We start with a 118-residue nanobody lying across a mostly helical face of human tumor necrosis factor alpha-induced protein 8-like protein 1.

The target sequence is: MDTFSTKSLALQAQKKLLSKMASKAVVAVLVDDTSSEVLDELYRATREFTRSRKEAQKMLKNLVKVALKLGLLLRGDQLGGEELALLRRFRHRARCLAMTAVSFHQVDFTFDRRVLAAGLLECRDLLHQAVGPHLTAKSHGRINHVFGHLADCDFLAALYGPAEPYRSHLRRICEGLGRMLDEGSL

The starting binder is: QVQLVESGGGLVQPGGSLRLSCAASGFTLSSYLTTWVRQAPGKGPEWIAVIYRDGSTLRTDSTKGRFTISRDNAKNTLYLQMTSLKPEDTALYYCAKFDTSTSGSGYRGPGTQVTVSS

Nobody has measured binding here; every structure and outcome is a computed prediction. Numbering runs sequentially along each chain and follows no antibody scheme.

The binder uses its framework as well as its loops. Its W47, V50 and L58 cover the target helix around C96 and M99, while its V37 and P45 meet the loop around target F109. Binder L33 and R53 reach target D182, and CDR3 spans from target Q106 to E175. Each variant is built on the best design so far, the incumbent.

Our first variant combines R53Y, L58Q and D99Y. In CDR2, R53 forms a salt bridge with target D182 and L58 rests against target H92, R95 and C96; in CDR3, the D99 backbone hydrogen-bonds to target Q106. Introduced into this binder, the trio is a large setback for predicted binding. No reliable pose emerges, so contacts cannot tell us why.

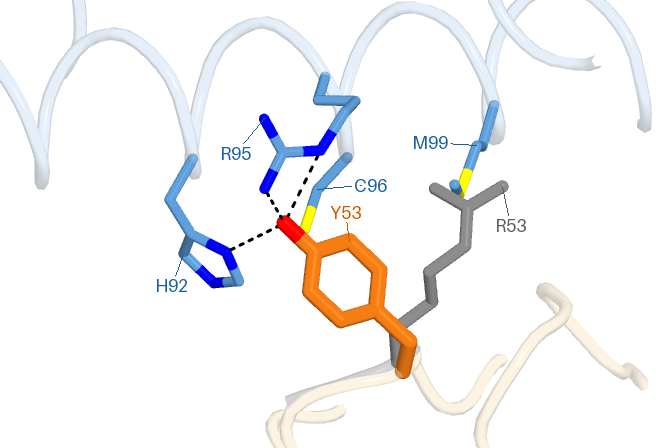
R53Y near target H92, R95, C96 and M99, with the old binder laid onto the new pose: old side chain gray, new orange, target blue. Each close-up shows one of several predicted models, with close polar atoms joined by dashes; the text goes by what most predictions agree on, which may be fewer bonds.

Next come R53H, at that same salt bridge, and S103R, where the serine lies against target R171 and E175. As far as predicted binding goes, the pair is detrimental. The binder sits differently, with H53 against target M99 and R103 bonding to the backbone of target C174 and E175. Losing the charge pair is one plausible cost.

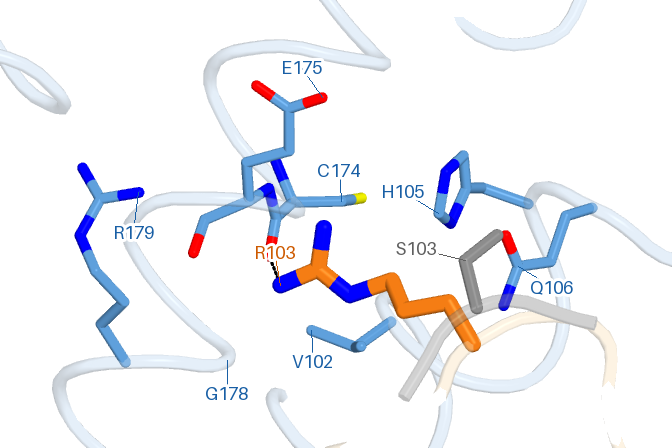
S103R near target Q106, C174 and E175, with the old binder overlaid on the new pose.

S103T changes that serine more gently, alongside G104E, whose glycine only grazes target Q106. Where these substitutions are made, modelled affinity slips. T103 has no lasting contact, E104 merely brushes target H105 and Q106, and binder F98 leaves target S103 and V107, suggesting a less well seated CDR3.

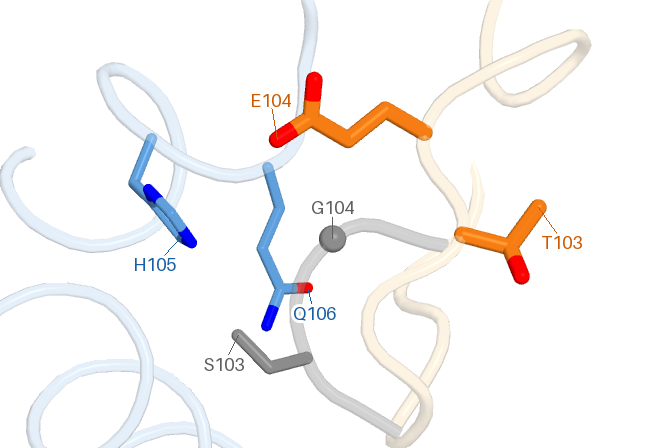
S103T and G104E near target H105 and Q106, with the old binder overlaid on the new pose.

Now take L33I, D54K and T102P. L33, in CDR1, leans on target D182, D54 has no steady partner, and T102 skims target Q106. Together they are expected to raise affinity, and this becomes the incumbent. I33 reaches target G178 as well as D182, and the binder's R53 backbone gains a hydrogen bond to D182. K54 stays unengaged, while P102 grazes target R171 and E175. Closer packing or a stiffer loop could explain the gain, but we cannot separate them.

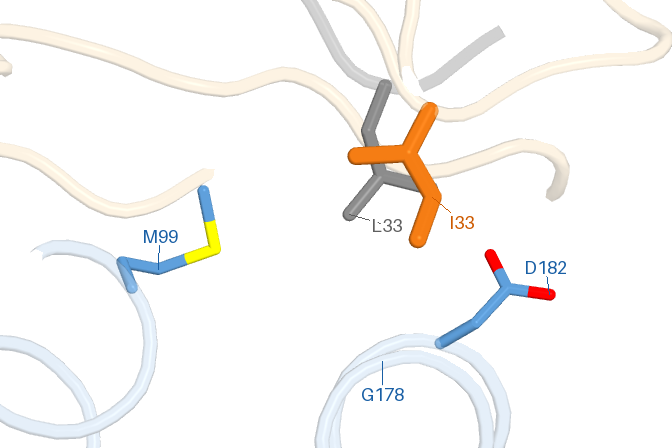
L33I beside target M99, G178 and D182.

To that design we add Y52F and D99N. Y52 now touches target M99, L181 and D182, and D99 still holds target Q106 through its backbone. Relative to the incumbent, the pair greatly strengthens the predicted association, and both are carried forward. F52 stays against target L181 and D182; N99 keeps the backbone bond and adds a hydrogen bond to target E175. A neutral amide probably suits that acidic neighbor better than a carboxylate, though phenylalanine may share the credit.

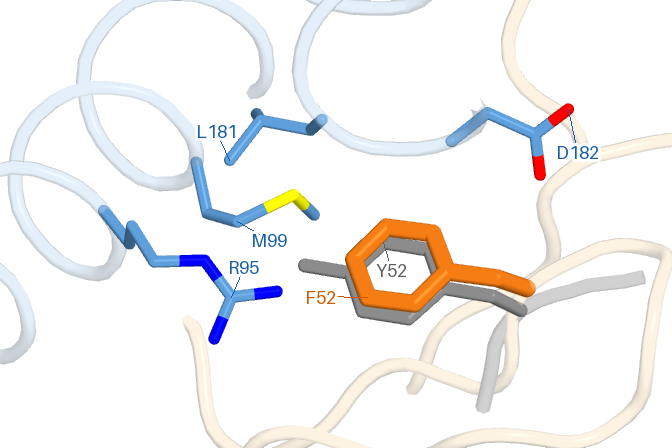
Y52F among target R95, M99, L181 and D182.

Consider T100D with G106L. Binder T100 rests on target G178 and R179, its backbone bonded to the arginine, while G106 brushes target Q106. This variant is predicted to bind more weakly than the incumbent. L106 finds target V107, but D100 loses steady contact and binder I33 leaves target G178. The new hydrophobic contact apparently cannot repay those losses.

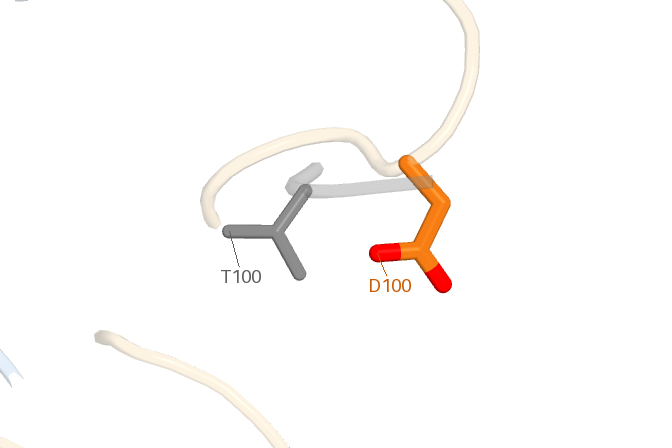
T100D, with the old binder overlaid on the new pose and no target residue close enough to draw.

Then we have L58K and S101H. L58 lies on target R95 and C96, and S101 only skims target E175. In this binder, the pair is a major setback for computed binding. K58 puts a positive charge beside target R95, H101 finds no steady partner, and binder R53 loses its packing and backbone bond at target D182. Charge repulsion is a likely contributor.

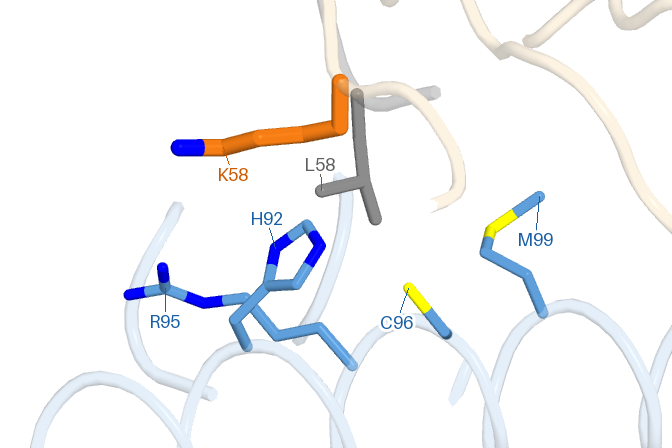
L58K beside target H92, R95, C96 and M99.

Another variant makes I33T, S101N and Y107L. I33 sits against target G178 and D182, while S101 and Y107 lightly touch target E175 and Q106, respectively. For binding the target, the combination is predicted to be detrimental. T33 hydrogen-bonds to target D182 but gives up G178, N101 stays marginal, and L107 is disengaged. Binder N99 also loses its bond to target E175, so the trade seems a poor one.

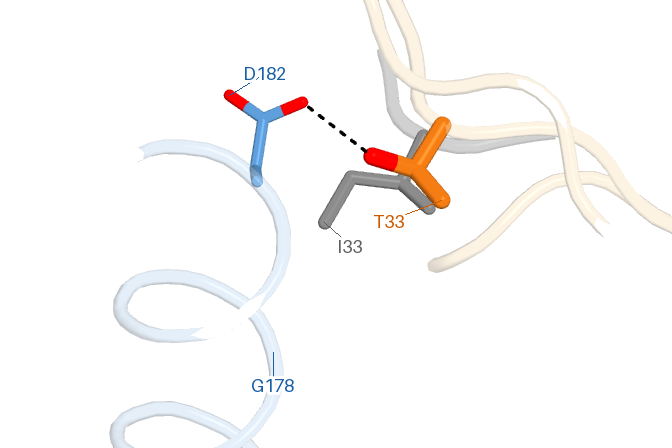
I33T beside target G178 and D182.

What about I33R with F98N? The isoleucine covers target G178 and D182, and F98 nestles among target M99, V102, S103 and V107. With these substitutions, expected affinity falls. R33 gains a salt bridge to target D182 and hydrogen bonds to Q106 and the G178 backbone, yet N98 hardly engages its patch. Putting a polar amide on that largely hydrophobic surface may outweigh the new bonds.

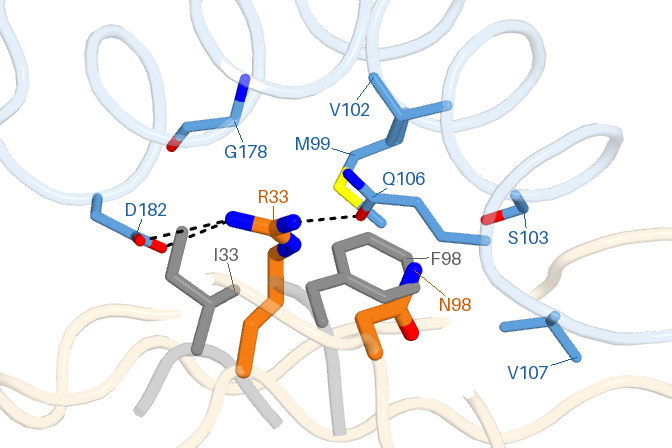
F98N and I33R among target M99, V102, Q106, V107, G178 and D182.

N99D and P102T restore two starting residues. N99 bonds to target Q106 and E175, and P102 grazes target R171 and E175. The reversions are expected to lower affinity slightly. D99 keeps only the backbone bond to target Q106, while the T102 backbone bonds to target R171, perhaps partly compensating for the lost E175 bond.

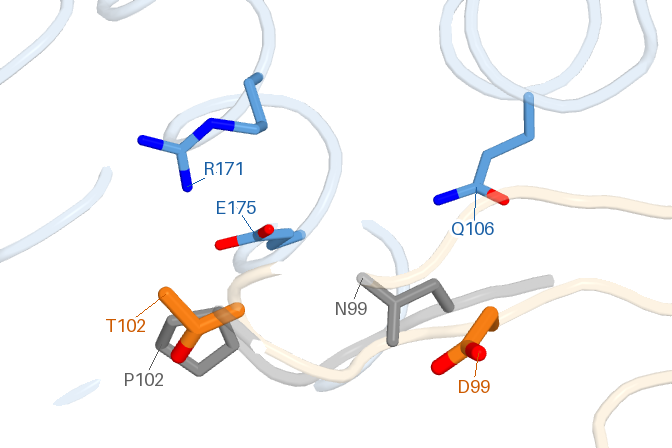
N99D and P102T beside target Q106, R171 and E175.

We turn to R53K and F98L. R53 grips target D182 through packing, a backbone bond and a salt bridge; F98 occupies the patch around target M99 and V107. Relative to the incumbent, the pair slightly strengthens the modelled association, and both are kept. K53 preserves all those interactions, whereas L98 touches its patch only lightly. The contacts do not explain this small gain.

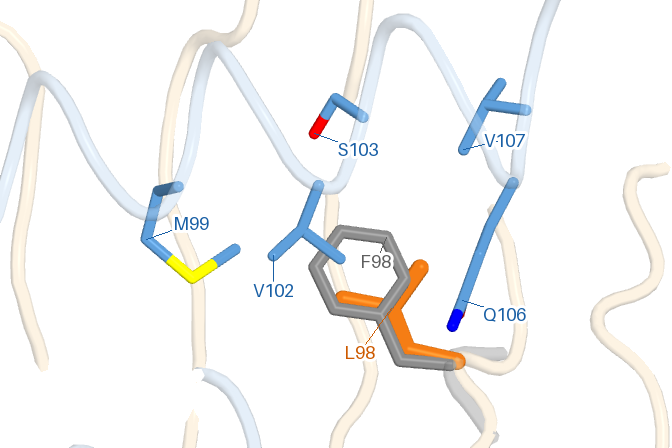
F98L near target M99, V102, S103, Q106 and V107.

S101T and G106S alter residues that just brush target E175 and Q106, respectively. This variant is expected to bind on par with the incumbent, which stays. S106 now rests on target Q106 and bonds to its backbone, while T101 remains peripheral. An added hydrogen bond need not bring a net benefit.

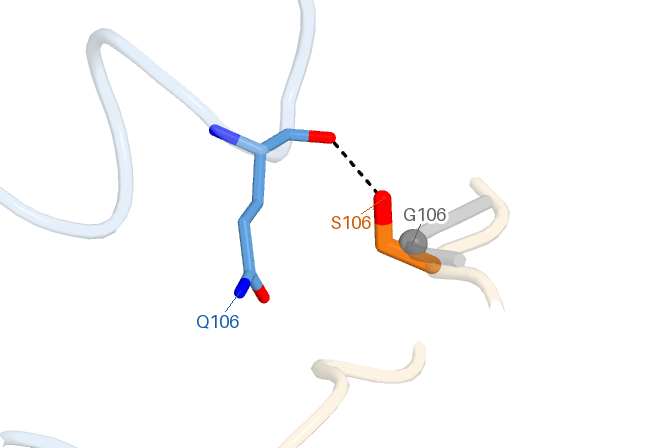
G106S beside target Q106.

Now consider L58H, S101R and P102E. The leucine covers target R95 and C96, while both CDR3 residues skim target E175. Introduced together, they are a large setback for predicted binding. H58 bonds to the backbone of target H92 and C96, R101 remains marginal, and the E102 backbone bonds to target E175. However, binder N99 and T100 lose their bonds to target E175 and R179, so disturbing CDR3 may be the cost.

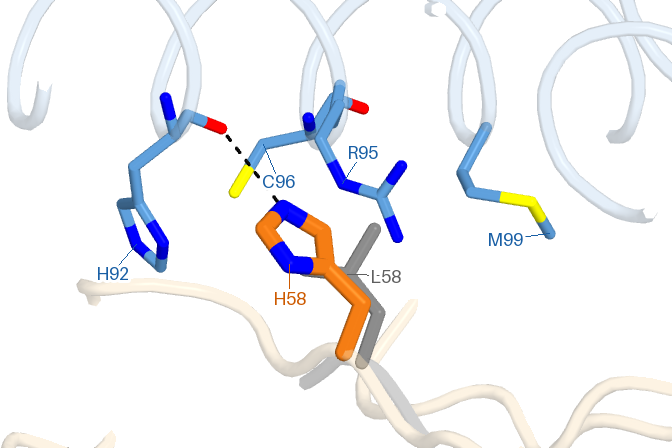
L58H against target H92, R95, C96 and M99.

Next are F52M, where the ring meets target L181 and D182, and T100N, where the threonine meets target G178 and R179. As far as computed binding goes, the pair is slightly detrimental. Both replacements keep those contacts, although binder A96 and R108 lose interactions with target V107. Nothing at the substituted positions clearly explains the dip.

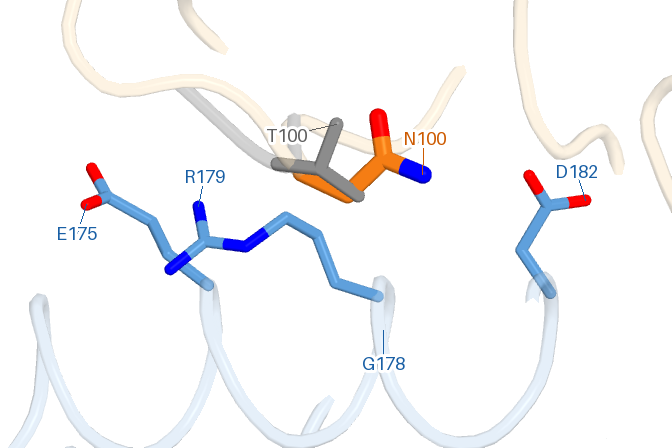
T100N near target E175, G178, R179 and D182.

T100I replaces that same threonine, and P102Y replaces the proline grazing target R171 and E175. Where these are made, predicted affinity is about preserved, and the incumbent stands. I100 retains the threonine's contacts, and Y102 hydrogen-bonds to target E37 and R179. Meanwhile binder K53 loses its salt bridge and N99 its bond to target E175, so gains and losses may cancel.

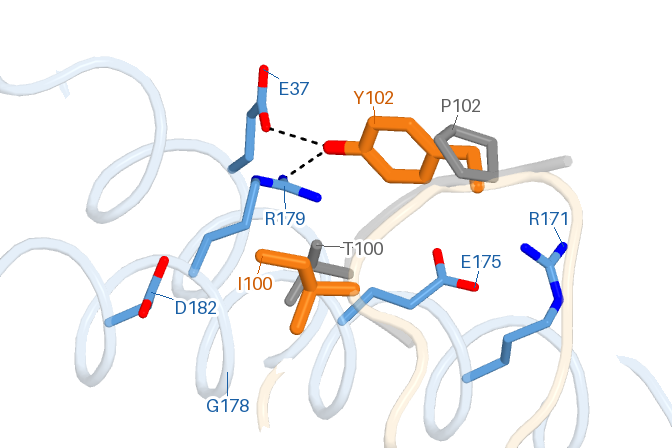
T100I and P102Y near target E37, E175, G178 and R179.

K53R returns arginine to the position holding target D182, accompanied by S101T on the fringe of target E175. These substitutions are expected to leave affinity essentially intact, and neither is adopted. R53 makes the same contacts as lysine, and T101 only brushes the target. Either positive side chain seems to serve.

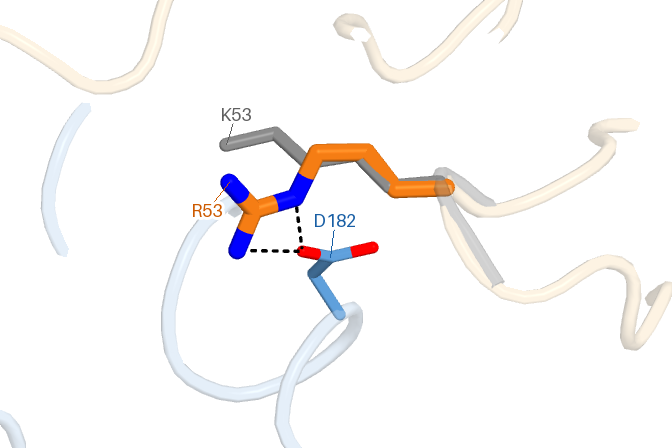
K53R beside target D182.

Take I33H with L98W. I33 rests on target G178 and D182, and L98 lightly touches target M99, V102, Q106 and V107. This variant is predicted to bind far more weakly than the incumbent. W98 packs more fully and reaches target G178, but H33 loses that glycine, and binder K53 loses its packing and backbone bond at target D182. The two rings may crowd this corner.

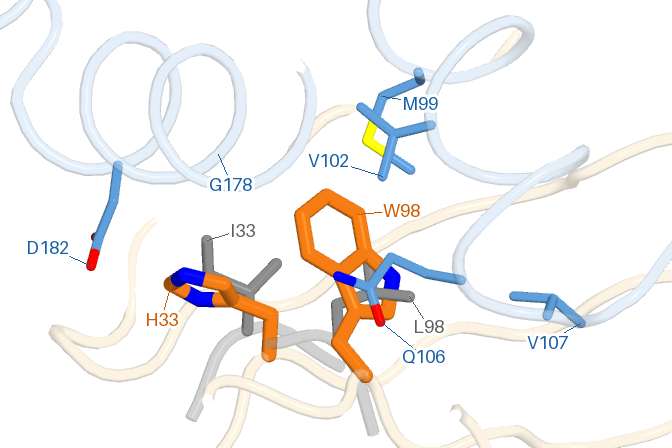
L98W and I33H among target M99, V102, Q106, G178 and D182.

I33H, K53H and L98N change those same two positions, plus the lysine paired with target D182. Relative to the incumbent, they greatly weaken the predicted association. H33 bonds to the backbone of target G178 and H53 to target D182, but the salt bridge is gone. N98 makes only glancing contact, and binder N99 loses its bonds to target Q106 and E175. The new polar contacts seem poor replacements.

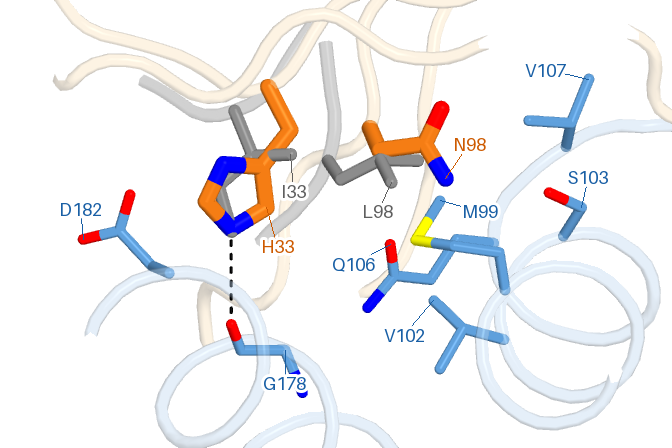
L98N and I33H near target M99, Q106, V107, G178 and D182.

The best design therefore carries L33I, Y52F, R53K, D54K, F98L, D99N and T102P. Its interface is modelled with confidence, and it is predicted to bind far better than the start.

Its sequence is: QVQLVESGGGLVQPGGSLRLSCAASGFTLSSYITTWVRQAPGKGPEWIAVIFKKGSTLRTDSTKGRFTISRDNAKNTLYLQMTSLKPEDTALYYCAKLNTSPSGSGYRGPGTQVTVSS

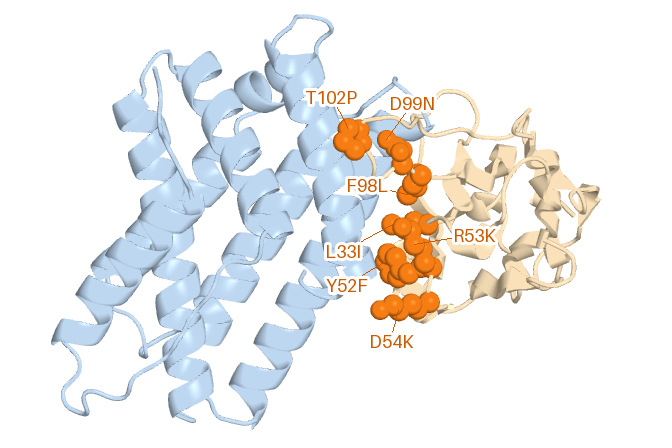
The whole final complex, target pale blue and binder pale orange, with side chains that differ from the start as orange spheres.

So what does this target want? Because substitutions came in groups, single-position lessons are inferences. Around target G178, L181 and D182, the predictions favor isoleucine at binder position 33, phenylalanine at 52, and lysine or arginine at 53. In CDR3, they favor leucine or phenylalanine at 98, asparagine at 99 linking target Q106 and E175, and an uncharged residue at 100 against target G178 and R179. Binder W47, V50 and L58 supply hydrophobic cover around target C96 and M99, binder D61 pairs with target R93, and binder V37, A96 and R108 gather around target V107.

The predictions disfavor designs that put positive charge beside target R95, drop the positive charge at binder position 53, or place histidine at 33, asparagine or tryptophan at 98, or aspartate at 100. Above all, they favor keeping these anchors seated over collecting extra hydrogen bonds.